Swaps in a minibinder against a Flammeovirga N-acetyltransferase domain

The binder covers a patch of helix, strands and loops on an N-acetyltransferase domain-containing protein from Flammeovirga.

Target sequence: MGYITIKVKTTYLEVKNNQVSQFSFPAKATILSWQPQDYKEYLKVYRAVGDAWGWTGSTLLETAILEERIHSKNRLFYLLQLEGETAGFIEYVIGDDASAEVLYFGLTPKFIGKKLGLPFLSKTMKTLFDTFDLNKIWLHTCEYDHPSAIKNYEKVGFEVIKEELVEEPYDEQYLEDFKKKYHE

Starting binder, 70 residues: SEEAKRIKSELFDFLRRHGIDLSEEDRKLLKQVRALLYKSDSDSDVRRAQELFERLKDMHRRHQAAAAAQ

The predicted pose of the binder on its target:
Amino acid sequence: MGYITIKVKTTYLEVKNNQVSQFSFPAKATILSWQPQDYKEYLKVYRAVGDAWGWTGSTLLETAILEERIHSKNRLFYLLQLEGETAGFIEYVIGDDASAEVLYFGLTPKFIGKKLGLPFLSKTMKTLFDTFDLNKIWLHTCEYDHPSAIKNYEKVGFEVIKEELVEEPYDEQYLEDFKKKYHE
Amino acid sequence: SEEAKRIKSELFDFLRRHGIDLSEEDRKLLKQVRALLYKSDSDSDVRRAQELFERLKDMHRRHQAAAAAQ
Repeated sequence: MGYITIKVKTTYLEVKNNQVSQFSFPAKATILSWQPQDYKEYLKVYRAVGDAWGWTGSTLLETAILEERIHSKNRLFYLLQLEGETAGFIEYVIGDDASAEVLYFGLTPKFIGKKLGLPFLSKTMKTLFDTFDLNKIWLHTCEYDHPSAIKNYEKVGFEVIKEELVEEPYDEQYLEDFKKKYHE
Repeated sequence: SEEAKRIKSELFDFLRRHGIDLSEEDRKLLKQVRALLYKSDSDSDVRRAQELFERLKDMHRRHQAAAAAQ
């Protein structure tokens, strides 16, 4: 099974500090600041979350390039843990324009659908706004991500600002499986 | 100034590592540090910002130690 590059509908969203919705954070959950030691540690978590969604952004990079990026000072990583088990992660990129991008965000399959994602996202976003002087946080999501992604981001306070077609590499088998699961 | 740039870099590294764990008291002191460092260029304000940043680091460390003892 190979990778192909396709044009995917991609939606861009942003939120300002005073627009972030708050959610009750589960008592058994913990958010940890995380600095991956090397690309192997990073990819273990990245794949645990992203494989279910066909993520290729970090897995297709040369290891030297990935190693340089995960150690960049403008990248922040957080883990979500429940009772010591890693349930998800979020990766932010702090820009030099008073913005931050949610580059990757997700839960492992075991923890999807347990009302953990929005509290995790909201709490880390509030932390960034409260500790850095940011004007906005933004992200993009495409049609092959979770079908509820845009609605969930809107619940946190994100607003759609544009849509466009973006070329992305995908595993052909992932695309076939996605269409079967979500076109019914 | 070079001193202000160095302190800004150190503050950014501190916030990257510890921002999720700051208490309300820590955040109040952080606001003072940022005001002196980003809204003034005087050497005395930079020196004062450094002093308050050292206090912020000490106060955060004490809050973390107290939390671990709970």

All structures and outcomes here are computed, and none is confirmed by experiment. Every swap is in the binder, and each variant is made from and compared with the reference, the best design so far.

Variant 1. Our model suggests that p.Arg16Thr with p.Arg34Tyr hinders recognition of the target. In the starting binder, Arg16 of helix 1 hydrogen-bonds to target Gln35 and rests on Leu76, while Arg34 of helix 2 forms a salt bridge with target Asp133. Both positive charges go, and the variant cannot be placed reliably. Either swap could be responsible.

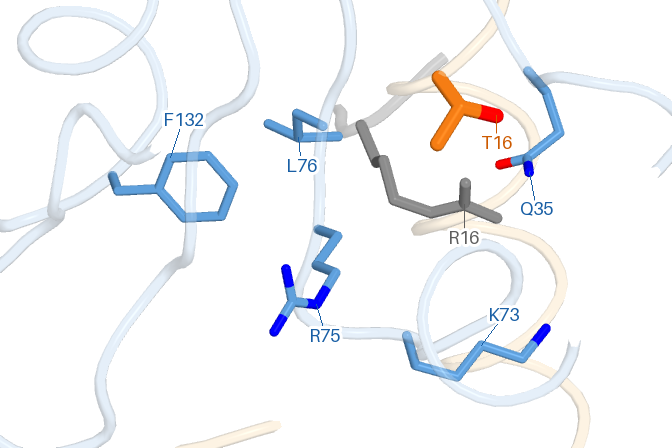
Swap p.Arg16Thr near target Gln35, Lys73 and Leu76, with the old side chain gray, the new one orange and target residues blue. These views use one predicted model apiece and draw its polar contacts as dashes; only those that persist from model to model count as bonds in the text.

Variant 2. Predicted consequence of p.Asp13Trp: weakened binding. Binder Asp13, in helix 1, pairs with target Lys73. A bulky, neutral indole cannot replace that salt bridge, which may explain why no dependable pose emerges.

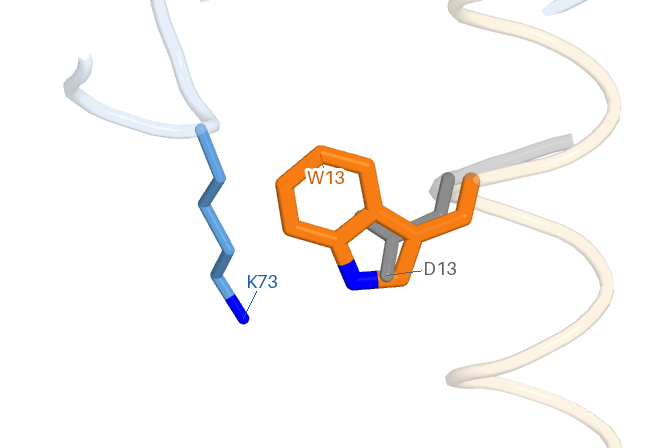
Swap p.Asp13Trp beside target Lys73.

Variant 3. If p.Arg16Trp and p.Gly19His are introduced, the predicted verdict for binding is severe impairment. Tryptophan replaces the binder's flexible link to target Gln35, and histidine adds a ring where Gly19 of helix 1 only grazes target Thr127 and Thr131. Crowding is plausible, but the pose is too uncertain to show it.

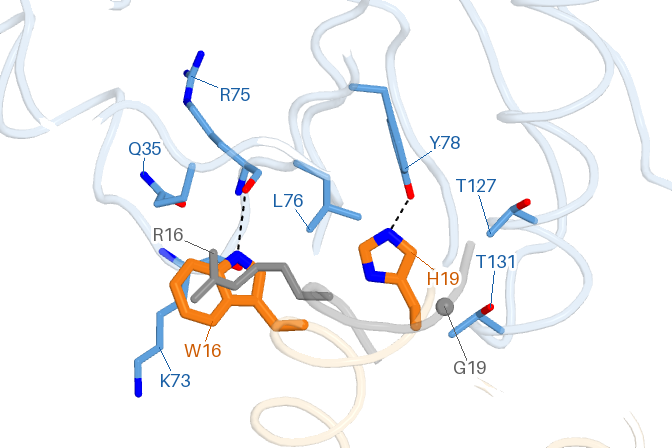
Swaps p.Arg16Trp and p.Gly19His near target Gln35, Leu76, Thr127 and Thr131.

Variant 4. Our model suggests that p.Arg16Lys greatly enhances recognition of the target. Lysine keeps the packing on target Leu76 but trades the Gln35 bond for hydrogen bonds to the backbone of target Ser72, Lys73 and Arg75. Its compact ammonium group probably fits among these carbonyls better than a broad guanidinium. Elsewhere, binder Ser9 gains a backbone hydrogen bond with target Lys73, and binder Arg27 a salt bridge with target Asp130. This becomes the reference.

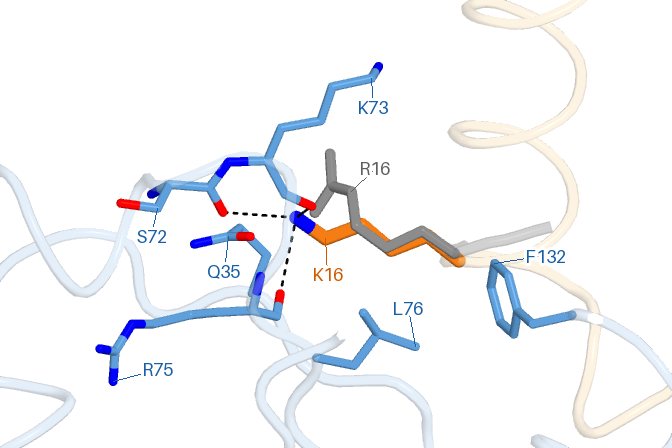
Swap p.Arg16Lys among target Gln35, Ser72, Lys73, Arg75 and Leu76.

Variant 5. Predicted consequence of p.Arg27Asp: weakened binding. Binder Arg27, in helix 2, lies against target Asp130 and pairs with its charge. Aspartate makes no lasting contact and is probably repelled. A new hydrogen bond from binder Arg34 to the backbone of target Thr131 does not compensate.

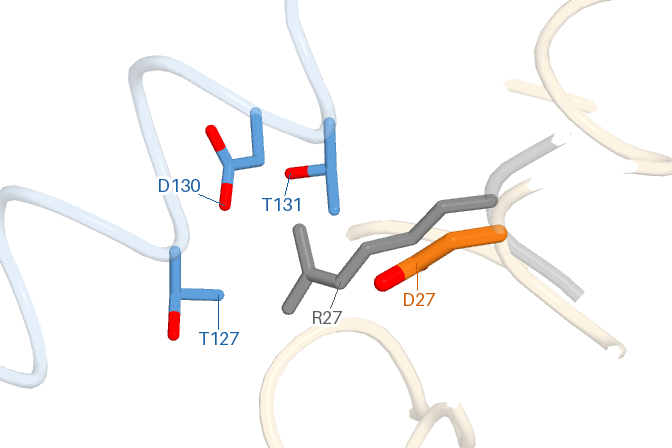
Swap p.Arg27Asp near target Thr127, Asp130 and Thr131.

Variant 6. If p.Arg17Gln and p.Leu30Glu are introduced, the predicted verdict is severe impairment. Binder Arg17, in helix 1, makes a backbone hydrogen bond with target Ser33, and Leu30, in helix 2, leans on target Thr131. The variant has no reliable pose. Putting a charge into a nonpolar contact is a likely cost, though the swaps are not tested separately.

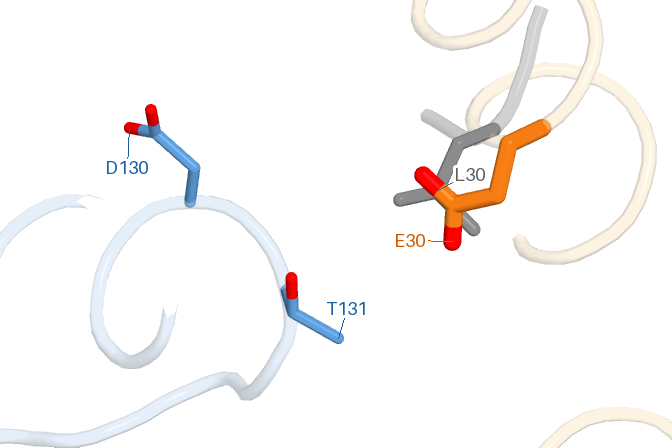
Swap p.Leu30Glu near target Asp130 and Thr131.

Variant 7. Our model suggests that p.Phe12Leu with p.Lys16Arg greatly hinders recognition. Binder Phe12, in helix 1, packs against target Lys73, Asn74, Ile94 and Phe132; leucine reaches only Lys73 and Phe132. Arg16 bonds to target Gln35 and Ser33 and keeps Arg75 and Leu76, but drops the Ser72 and Lys73 backbone bonds. Binder Ser9 also lets go of target Lys73.

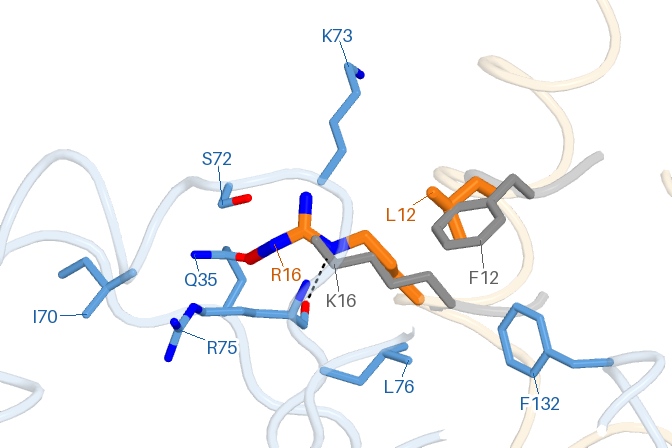
Swaps p.Lys16Arg and p.Phe12Leu near target Gln35, Ser72, Lys73, Arg75 and Phe132.

Variant 8. Predicted consequence of p.Phe12Leu alone: weakened binding. Leucine again misses target Asn74 and Ile94, and binder Ser9 loses its backbone bond with target Lys73. The aromatic ring seems to fill this site better. The drop is smaller than in variant 7, suggesting that Arg16 adds its own penalty there.

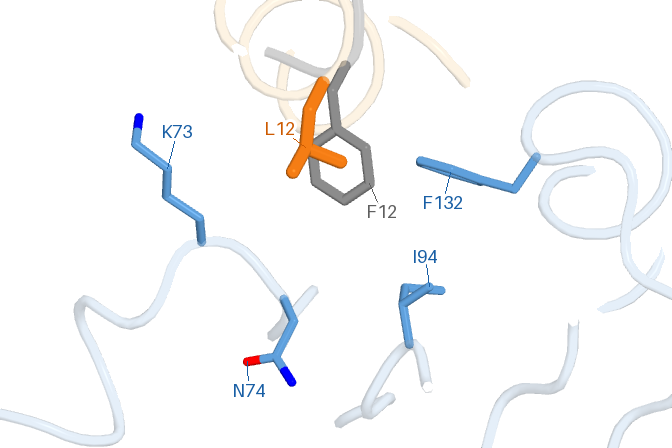
Swap p.Phe12Leu among target Lys73, Asn74, Ile94 and Phe132.

Variant 9. If p.Gly19Leu and p.Arg34Ala are introduced, the predicted verdict is severe impairment. Leucine adds bulk close to target Thr127 and Thr131, while alanine removes the long binder side chain lying on target Phe132. No trustworthy pose results, so crowding and lost packing both remain possible causes.

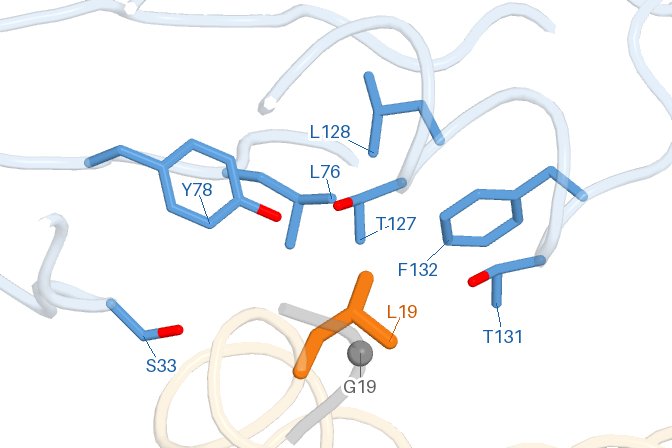
Swap p.Gly19Leu near target Tyr78, Thr127, Thr131 and Phe132.

Variant 10. Our model suggests that p.Asp13Ala with p.Arg17Ser hinders recognition. Binder Ser17 keeps the backbone hydrogen bond with target Ser33, but Ala13 cannot form the salt bridge with target Lys73, and binder Ser9 and Phe12 lose that lysine too. Together with variant 2, this points toward the missing acid.

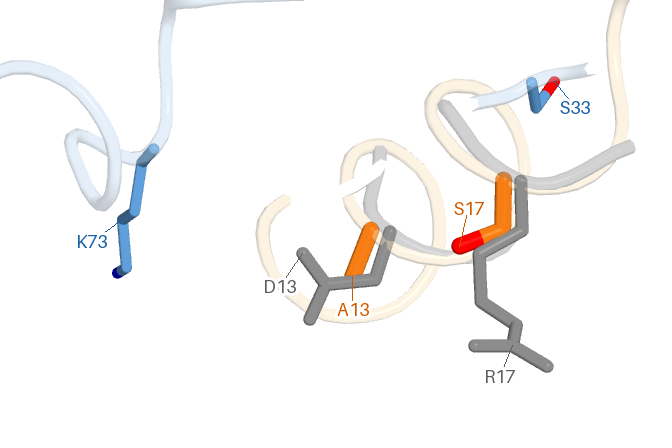
Swaps p.Arg17Ser and p.Asp13Ala near target Ser33 and Lys73.

Variant 11. Predicted consequence of p.Leu15Asn with p.Asp21Tyr: strengthened binding. Binder Asn15, in helix 1, retains leucine's packing on target Thr131 and Phe132, and its amide adds a hydrogen bond to the Thr131 backbone. Binder Asp21 has no stable partner, whereas Tyr21 rests on target Ser33 and bonds to its backbone. Binder Lys16 and Arg27 gain bonds with target Ser33 and Thr127 respectively, while binder Ser9 loses its backbone bond with target Lys73. Either swap may contribute, and both enter the reference.

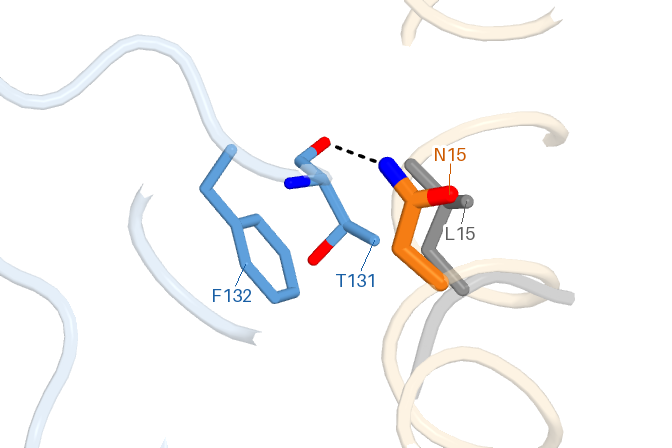
Swap p.Leu15Asn beside target Thr131 and Phe132.

Variant 12. If p.Ser9Asp and p.Tyr38Asn are introduced, the predicted verdict is improvement. At binder position 9, in helix 1, a hydrogen bond to target Lys73 becomes a salt bridge. In helix 2, Asn38 just brushes target Asp133, where tyrosine has no regular contact. Binder Arg27 now sits near the like charge of target Lys126. The new salt bridge is the likelier benefit, though it is not isolated. Both swaps are carried forward.

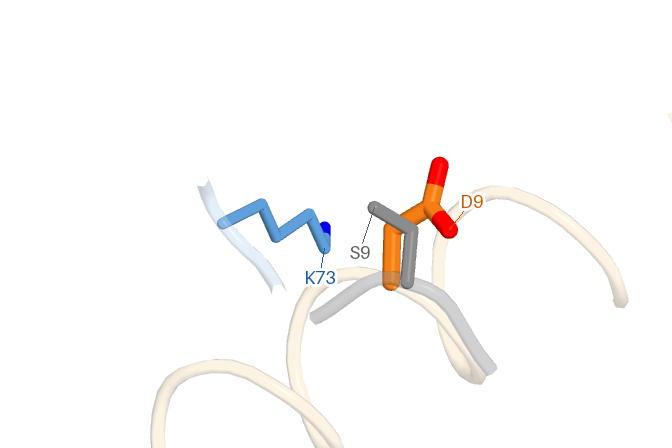
Swap p.Ser9Asp beside target Lys73.

Variant 13. Our model suggests that p.Asn15Glu greatly hinders recognition. Glutamate still packs on target Thr131 and Phe132 but cannot donate a hydrogen bond to the backbone, and probably leaves its charge poorly satisfied. Binder Glu24 also loses a salt bridge with target Lys126, and binder Arg27 its packing on target Thr127.

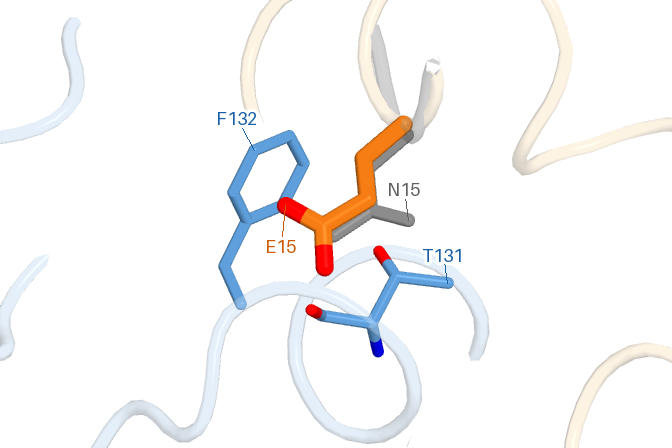
Swap p.Asn15Glu beside target Thr131 and Phe132.

Variant 14. Predicted consequence of p.Arg17Glu with p.Gly19Ala: weakened binding. Binder Glu17 keeps the backbone bond with target Ser33, and Ala19 packs on target Thr131. Binder Arg34 exchanges its Thr131 backbone bond for packing on that residue and a salt bridge with target Asp133, while binder Glu24 loses target Lys126. Even a methyl may shift the fit, but the charge reversal could equally be at fault.

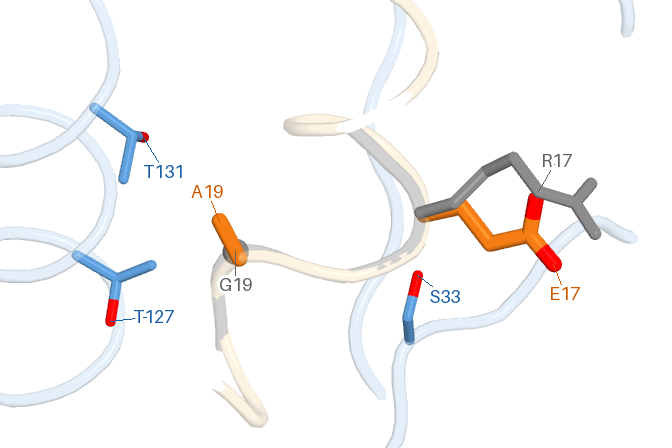
Swaps p.Gly19Ala and p.Arg17Glu near target Ser33, Thr127 and Thr131.

Variant 15. If p.Glu24Gln and p.Arg34Ser are introduced, the predicted verdict is severe impairment. Neutralizing binder Glu24, in helix 2, relieves a like-charge approach to target Asp130 but sacrifices the salt bridge with Lys126. Binder Arg34 bonds to the backbone of target Asp130 and Thr131 and lies on Phe132 and Asp133; the short serine holds none of these. Binder Lys31 also trades its salt bridge with target Asp130 for a bond to the Phe129 backbone. The cost cannot be divided between the swaps.

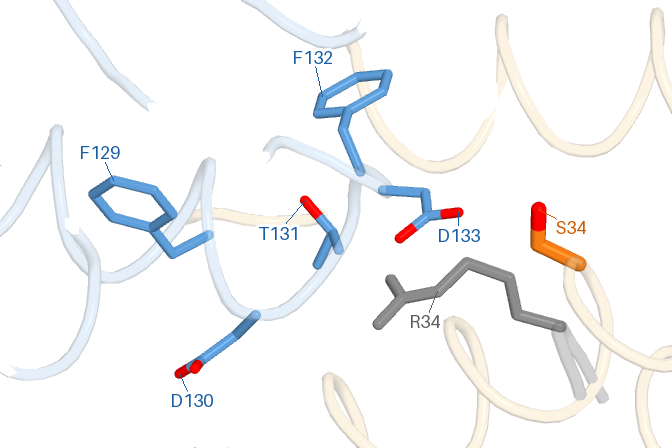
Swap p.Arg34Ser near target Asp130, Thr131, Phe132 and Asp133.

Variant 16. Our model suggests that p.Arg27Ile with p.Leu30Val has little effect on recognition. Binder Ile27 still packs on target Asp130, and Val30 on target Thr131. Arginine's salt bridge with Asp130 and hydrogen bond to Thr127 disappear, but so do two like-charge approaches, binder Arg27 to target Lys126 and binder Glu24 to target Asp130. These changes may cancel. The reference stays.

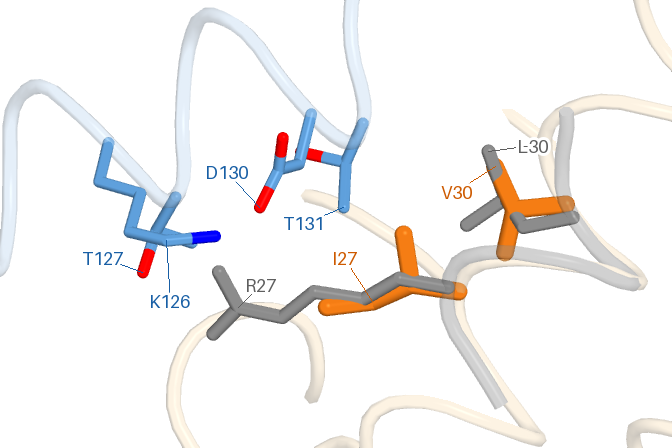
Swaps p.Arg27Ile and p.Leu30Val near target Lys126, Thr127, Asp130 and Thr131.

Variant 17. Predicted consequence of p.His18Asn: essentially preserved binding. Neither side chain at this position in binder helix 1 makes sustained contact with the target, which fits the outcome. The swap is not kept.

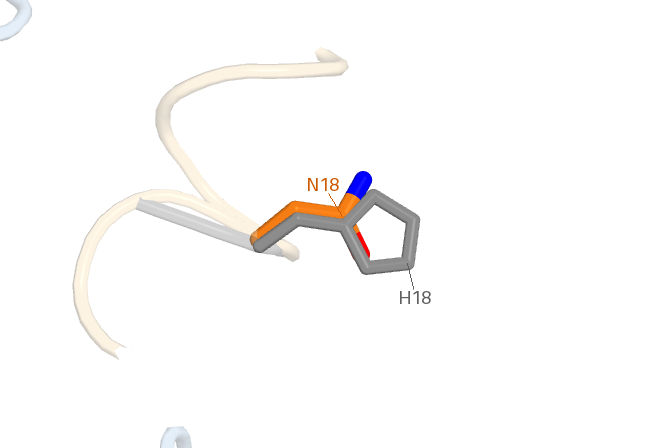
Swap p.His18Asn, with no target residue near enough to draw.

The best design overall is variant 12, carrying p.Ser9Asp, p.Leu15Asn, p.Arg16Lys, p.Asp21Tyr and p.Tyr38Asn. It is predicted to bind far better than the starting binder, with a confidently modelled interface.

Final binder: SEEAKRIKDELFDFNKRHGIYLSEEDRKLLKQVRALLNKSDSDSDVRRAQELFERLKDMHRRHQAAAAAQ

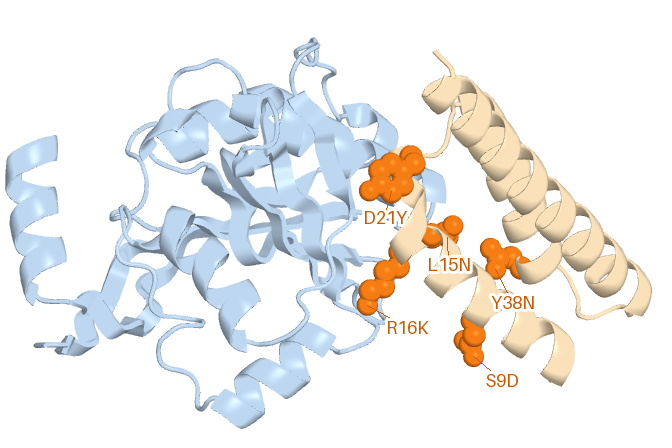
The whole final complex, with the target pale blue, the binder pale orange and side chains that differ from the start as orange spheres.

Along binder helix 1, the predictions favor lysine at 16 for the target backbone at Ser72, Lys73 and Arg75, acids at 9 and 13 for target Lys73, and phenylalanine at 12 against target Ile94 and Phe132. They favor a neutral hydrogen-bond donor, asparagine, at 15 for the target Thr131 backbone, and tyrosine at 21 over target Leu32 and Ser33, although tyrosine's separate contribution is unknown. Binder Ile20, never varied, packs on target Ile31, Tyr78, Thr124 and Thr127.

Along binder helix 2, they favor keeping Glu24 opposite target Lys126, a nonpolar residue at 30 on target Thr131, and Arg34 reaching the target backbone at Asp130 and Thr131, all on evidence from paired swaps. Binder Lys31, also never varied, pairs with target Asp130. Position 27 appears to accept arginine or, alongside Val30, isoleucine.

The predictions argue against glutamate at binder position 15, aspartate at 27, arginine at 16, leucine at 12 and loss of the acid at 13. Glycine remains the safest choice at 19, since every larger residue there, always tested with another swap, is predicted to weaken binding.